# Fitting a minibinder to an Fe-S metabolism associated protein

The target was an Fe-S metabolism associated domain-containing protein from a marine metagenome. Its binding site was a mostly helical surface, with hydrophobic side chains bordered by polar and charged ones.

Target sequence: MDMARESTGLKENEQTEQNKIYGCTSQAWVVAKLAKDGTYQFRTDSDALIVKGLLNVLERIFNGHSSTEIRSVNGKTVLDSIGLDGSISNQRTNGFASAIQKIQQIAV

The starting binder, 65 residues in three helices: SDDEDDDRLIRAFRRRKNPEIARLLRRILRRVRRFKRGGSSLSGMVEPLKRFARLWILVEEEMAQ

All structures and binding effects here came from computation, not measurement. Target residues are always labeled as such, and all others belong to the binder. Each variant was built on the running best, which changed only where stated.

## 1. D5E/M45L/L49A

In helix 3, M45 touched target I61 and L49 touched target V78 and F96; D5 had no steady partner. Predicted target engagement fell far below that of the starting design. L45 kept its contact, but A49 reached only target F96, suggesting that alanine left hydrophobic space unfilled.

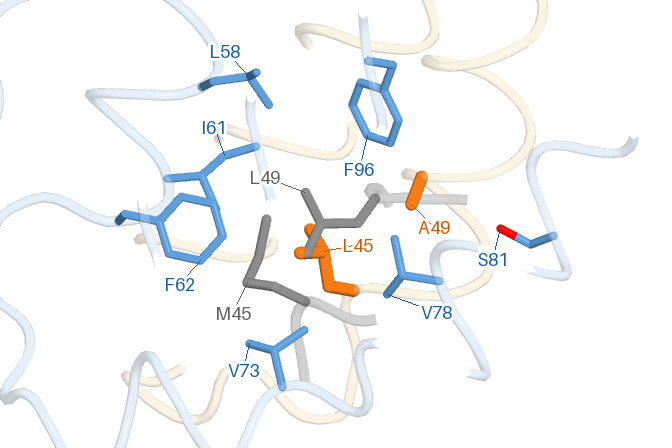
L49A and M45L, with old side chains gray, new ones orange, and target residues including I61, V78 and F96 blue. Here and below, any dashes link polar atoms that lie close in one sampled model; the text goes by what most predictions agree on, which may be fewer bonds.

## 2. I28F/A53W/W56F

I28 grazed target V57, A53 met target I82 and F96, and W56 spanned target L54, L55, L58, G95 and F96. The binder bearing these swaps underperformed the running best in the predictions. F28 and W53 gained contacts, while F56 lost target L55 and L58. Bulk elsewhere apparently could not replace tryptophan's broad ring.

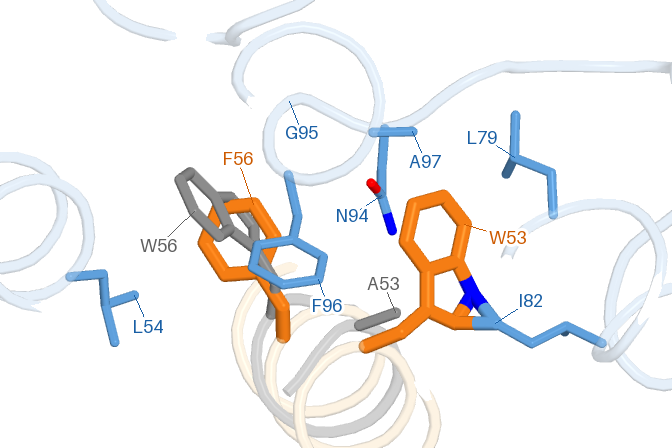
W56F and A53W beside target L54, L79, I82 and F96.

## 3. D6Q/W56L/M63F

D6 formed a salt bridge with target R60, W56 covered the patch around target L54 and F96, and M63 touched target V51. With these swaps, the binder was expected to bind far less tightly. No reliable pose emerged, plausibly because a charge pair and a large aromatic contact went together.

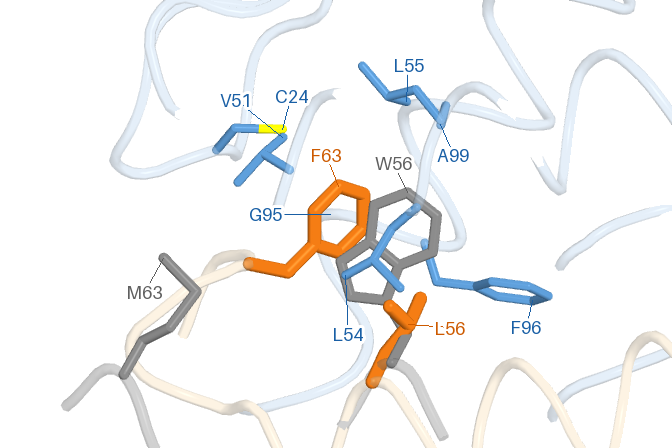
W56L and M63F with target V51, L54, L55 and F96.

## 4. F35A/L42A/V59A

F35 rested on target H65, L42 on target I61, F62, H65, E69, I70 and V73, and V59 on target I50 and L54. For predicted binding, the swaps were very harmful. A35 lost contact, A42 kept only target E69, and A59 only target L54. The three truncations probably removed too much packing.

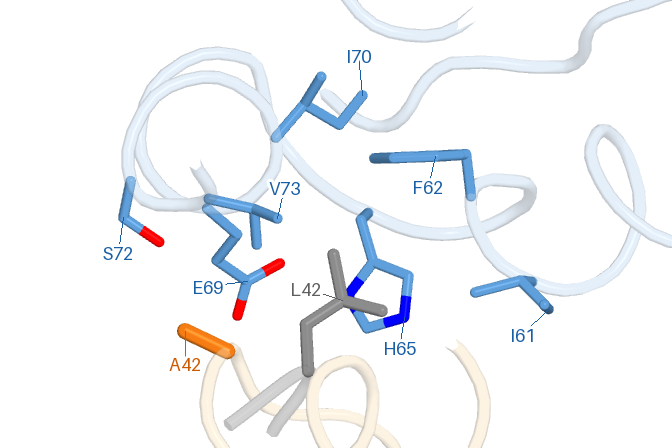
L42A near target I61, F62, E69 and V73.

## 5. L49I/E60S/M63Y

L49 contacted target V78 and F96, E60 hydrogen-bonded to the backbone of target G95, and M63 met target V51. The computation placed this variant below the running best. I49 kept both partners and added target I61, whereas S60 and Y63 made no steady contact, so the cost may have arisen at the end of helix 3.

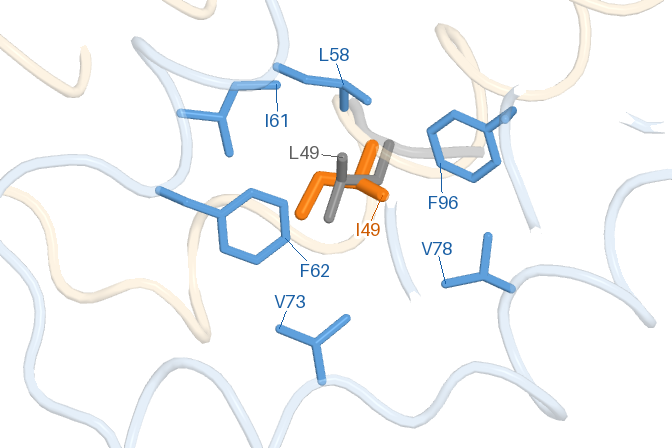
L49I among target I61, V78 and F96.

## 6. F13M/K36M/L49Q

F13 lay against target I50 and L54, K36 hydrogen-bonded to the backbone of target R60 and N63, and L49 met target V78 and F96. The variant was predicted to perform far worse than the running best. M13 kept only target I50, Q49 only target V78, and M36 nothing. Lost hydrogen bonds and a polar amide in hydrophobic surroundings were both likely costs.

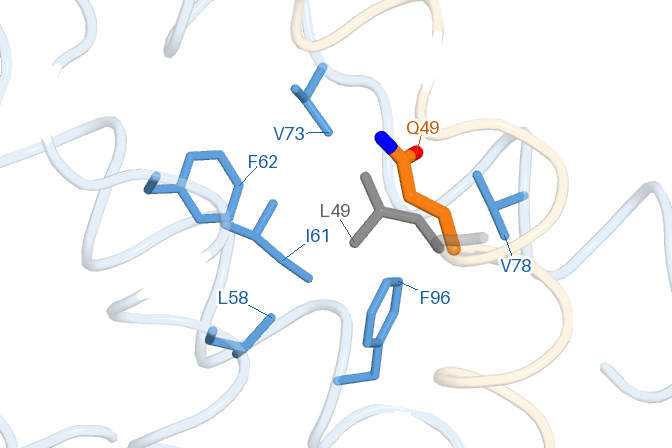
L49Q with target L58, V78 and F96.

## 7. D5A/L9I/S40P

D5 lacked a steady partner, L9 in helix 1 touched target G53, and loop residue S40 brushed target H65. Predicted engagement improved, and this variant became the running best. I9 met target N56 and V57, P40 settled against target H65, and A5 stayed free. Branched isoleucine may have fitted better, or proline may have stiffened the loop; neither was tested alone.

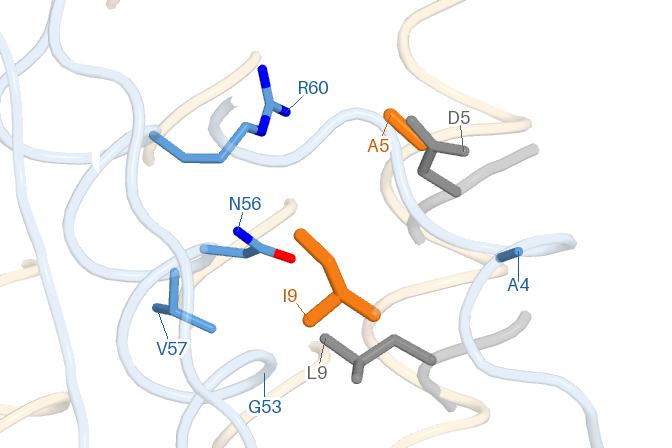
L9I and D5A with target G53, N56, V57 and R60.

## 8. D6F/I9L/R54K

D6 paired with target R60, I9 touched target N56 and V57, and R54 grazed target I82. The modeled binder underperformed the running best by a wide margin. Its pose shifted, with F6 against target N56, V57 and R60, L9 against target I50 and G53, and K54 free. Aromatic packing seemed a poor substitute for aspartate, even though D3 picked up the salt bridge.

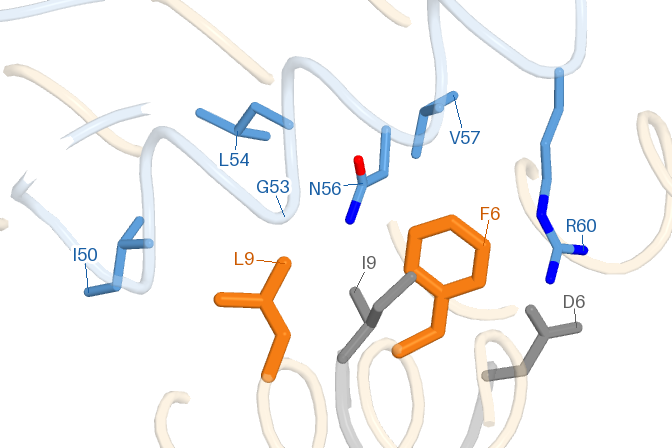
I9L and D6F near target G53, N56 and R60, with the old binder overlaid on the new pose.

## 9. K17L/F52L/E60M

Loop residue K17 had no steady contact, F52 touched target L54, V57, L58, I61 and F96, and E60 bonded to the backbone of target G95. With these swaps, the binder was expected to bind more tightly, and it became the running best. L17 reached target I50, L52 kept every partner except target L54, and M60 lay against target R92. New nonpolar packing at the edges probably helped, and position 52 evidently did not need a ring.

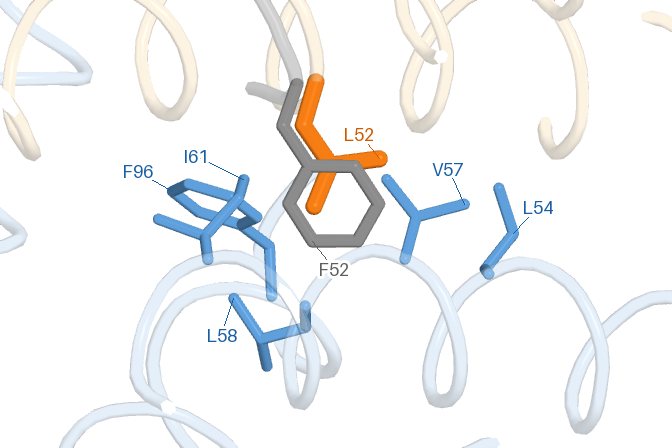
F52L among target L54, V57, L58, I61 and F96.

## 10. L29A/K36M/K50M

L29 touched target V57, K36 hydrogen-bonded to target H65 and the backbone of target R60, I61 and N63, and K50 lay along target V78 and I82. The swaps were very harmful to predicted binding. A29 lost contact, M36 only brushed target R60, and M50 kept target I82. Methionine cannot donate lysine's hydrogen bonds, a likely liability here and in variant 6.

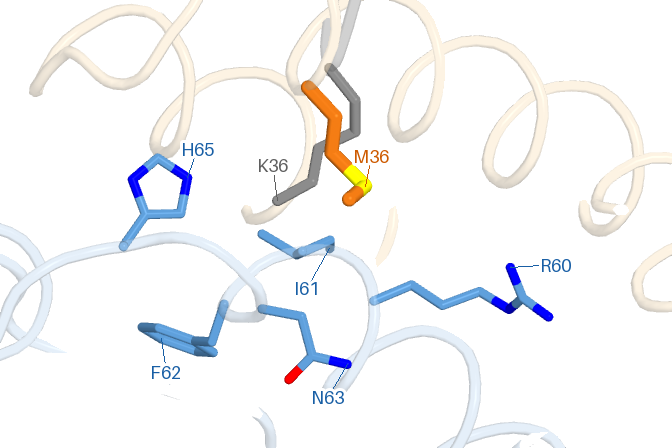
K36M beside target R60, I61, N63 and H65.

## 11. D6A/V32Y/L55V

D6 paired with target R60, V32 touched target R60 and I61, and L55 met target L54. The prediction put this variant far below the running best. A6 lost the salt bridge, Y32 kept only target I61, and V55 scarcely reached target L54. The missing charge and thinner packing could both have contributed.

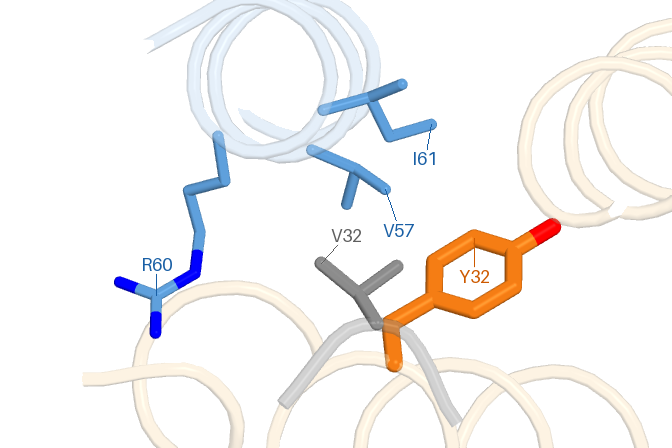
V32Y next to target V57, R60 and I61.

## 12. R16Q/L29A/M63G

R16 rested on target L49 and I50, L29 on target V57, and M63 on target I50. In the calculations, this variant performed far worse than the running best. Q16 and A29 made only glancing contacts, and G63 none. The shorter residues probably uncovered hydrophobic surface around target I50.

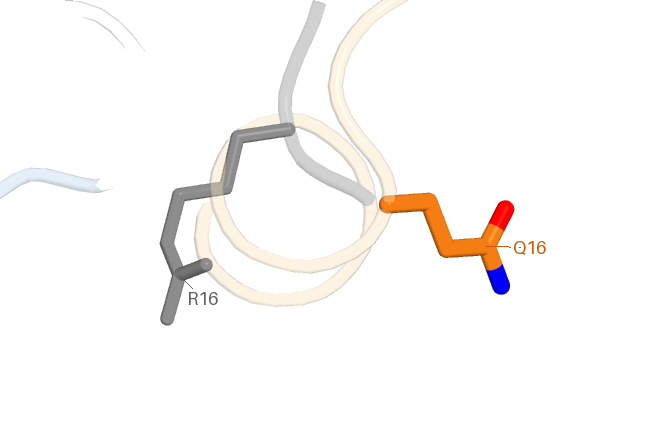
R16Q, with the old binder overlaid on the new pose.

## 13. F13D/R16H/E61L

F13 covered target I50, G53 and L54, R16 touched target L49 and I50, and E61 met target R92. Predicted engagement dropped sharply. D13 only skimmed the surface, H16 kept target L49, and L61 still touched target R92. A small, charged aspartate likely suited this nonpolar patch poorly.

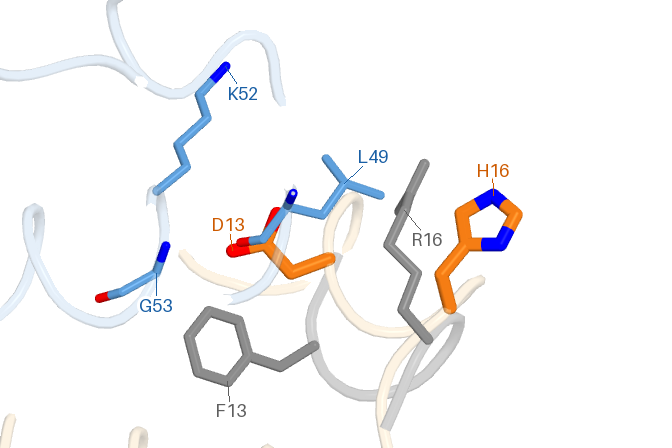
F13D and R16H near target L49, K52 and G53, with the old binder overlaid on the new pose.

## 14. L17I/K50D/L55G

L17 contacted target I50, K50 target V78 and I82, and L55 target L54. The binder bearing these swaps was computed to fall far short of the running best. There was no dependable pose, so contacts could not explain the result. Glycine and aspartate, both poor helix formers, may have destabilized helix 3.

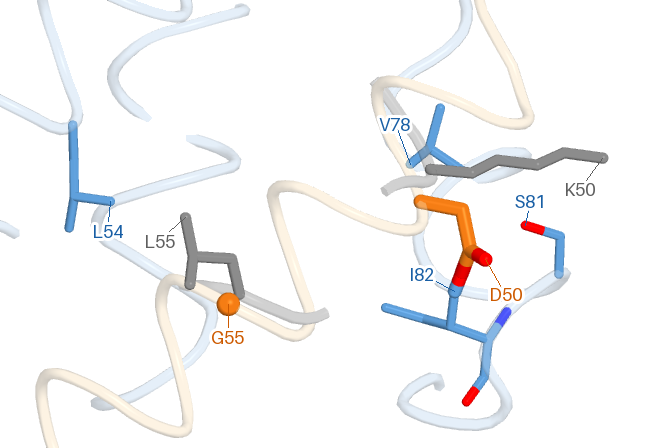
K50D and L55G with target L54, V78, S81 and I82.

## 15. F13W/L52M/W56V

F13 touched target I50, G53 and L54; L52 touched target V57, L58, I61 and F96; and W56 touched target L54, L55, G95 and F96. This binder was expected to bind far less tightly. It could not be placed with confidence, echoing variant 3, where W56 also became aliphatic. Losing the ring was a plausible shared cause.

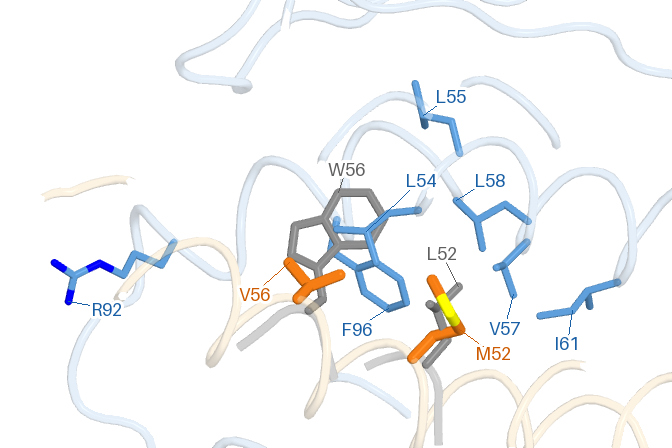
L52M and W56V with target L54, L58, I61 and F96.

## 16. D6Q/F13Y/A53F

D6 paired with target R60, F13 covered target I50, G53 and L54, and A53 met target F96. For predicted binding, the combination was very harmful. Q6 hydrogen-bonded to target E59, Y13 bonded to the backbone of target I50 but lost target L54, and F53 added target V78, L79, I82 and T93. These gains apparently could not offset the lost salt bridge and looser packing along helix 1.

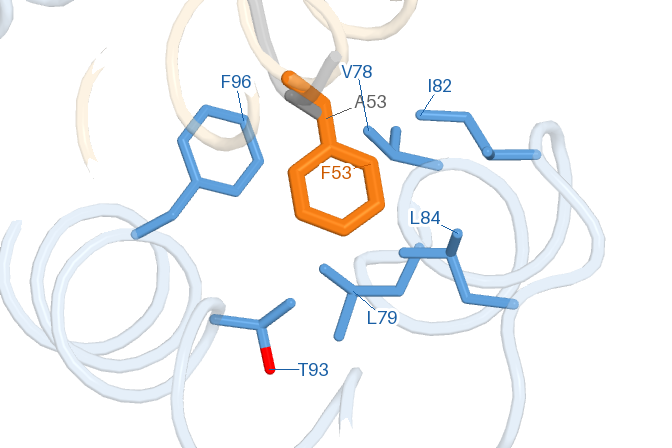
A53F among target V78, L79, I82, T93 and F96.

## 17. I28V/L42E/P48M

I28 grazed target V57, L42 by now had no steady contact, and P48 touched target I61. The computation placed this variant above the running best, and its swaps were kept. V28 and M48 retained their partners, E42 lay against target E69 and S72, and S41 gained a backbone hydrogen bond to target H65. Removing proline may have steadied helix 3, while glutamate may have suited an exposed edge better than an idle leucine.

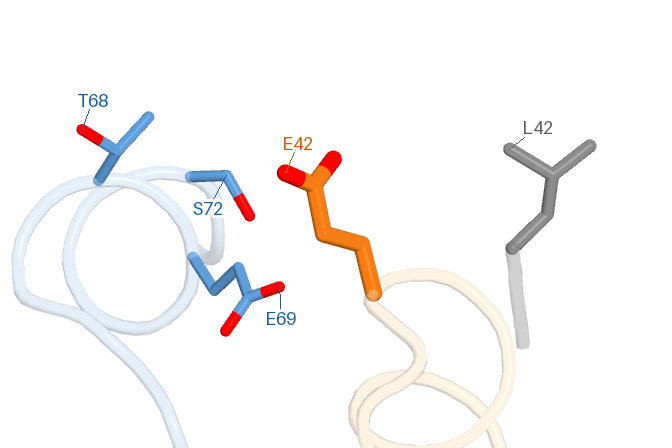
L42E near target T68, E69 and S72, with the old binder overlaid on the new pose.

## 18. M48Y/L49W/M63L

M48 touched target I61, L49 nestled among target I61, F62, V73, V78 and F96, and M63 met target I50. The variant was predicted to perform far worse than the running best. W49 added target L58 and I100, and L63 kept its partner, but Y48 lost contact and both F35 and S41 lost target H65. Tryptophan may have overfilled the pocket and disturbed its surroundings.

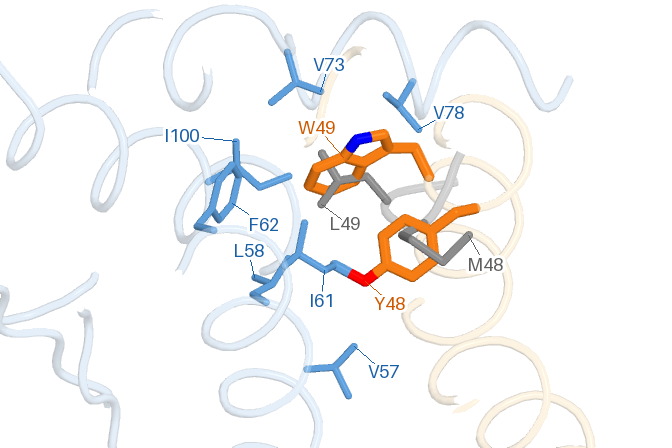
L49W and M48Y with target L58, I61, F62, V78 and I100.

## The final design and what the target wants

Variant 17 was the overall best, predicted to bind far better than the start and with a confidently modeled interface. It carried D5A/L9I/K17L/I28V/S40P/L42E/P48M/F52L/E60M.

Final sequence: SDDEADDRIIRAFRRRLNPEIARLLRRVLRRVRRFKRGGPSESGMVEMLKRLARLWILVMEEMAQ

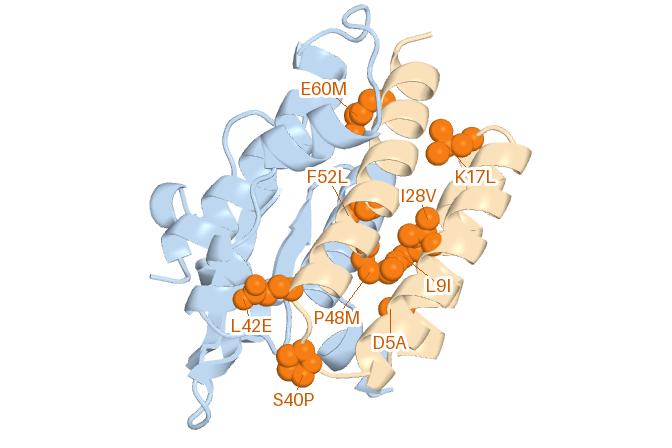
The final complex, with the target pale blue, the binder pale orange, and side chains differing from the start as orange spheres.

Because swaps always came in threes, each positional preference is an inference. The predictions favored a hydrophobic face on helix 3: medium-sized L49 and L52 against target I61 and F96, a small A53, and the broad ring of W56 across target L54 and F96. Around target I50, they favored aromatic F13, supported by L17 and the long side chains of R16 and M63. The favored polar anchors were acidic D6, paired with target R60, and K36, donating hydrogen bonds to the backbone of target R60 and N63.

The predictions went against variants that removed those anchors, replaced F13, shrank W56, trimmed L29 or L55, made position 49 tiny, polar or bulky, or put a ring at 53. Extra contacts from larger side chains were a poor guide. Predicted gains came from retaining the anchors while adjusting nearby packing, loops and interface edges.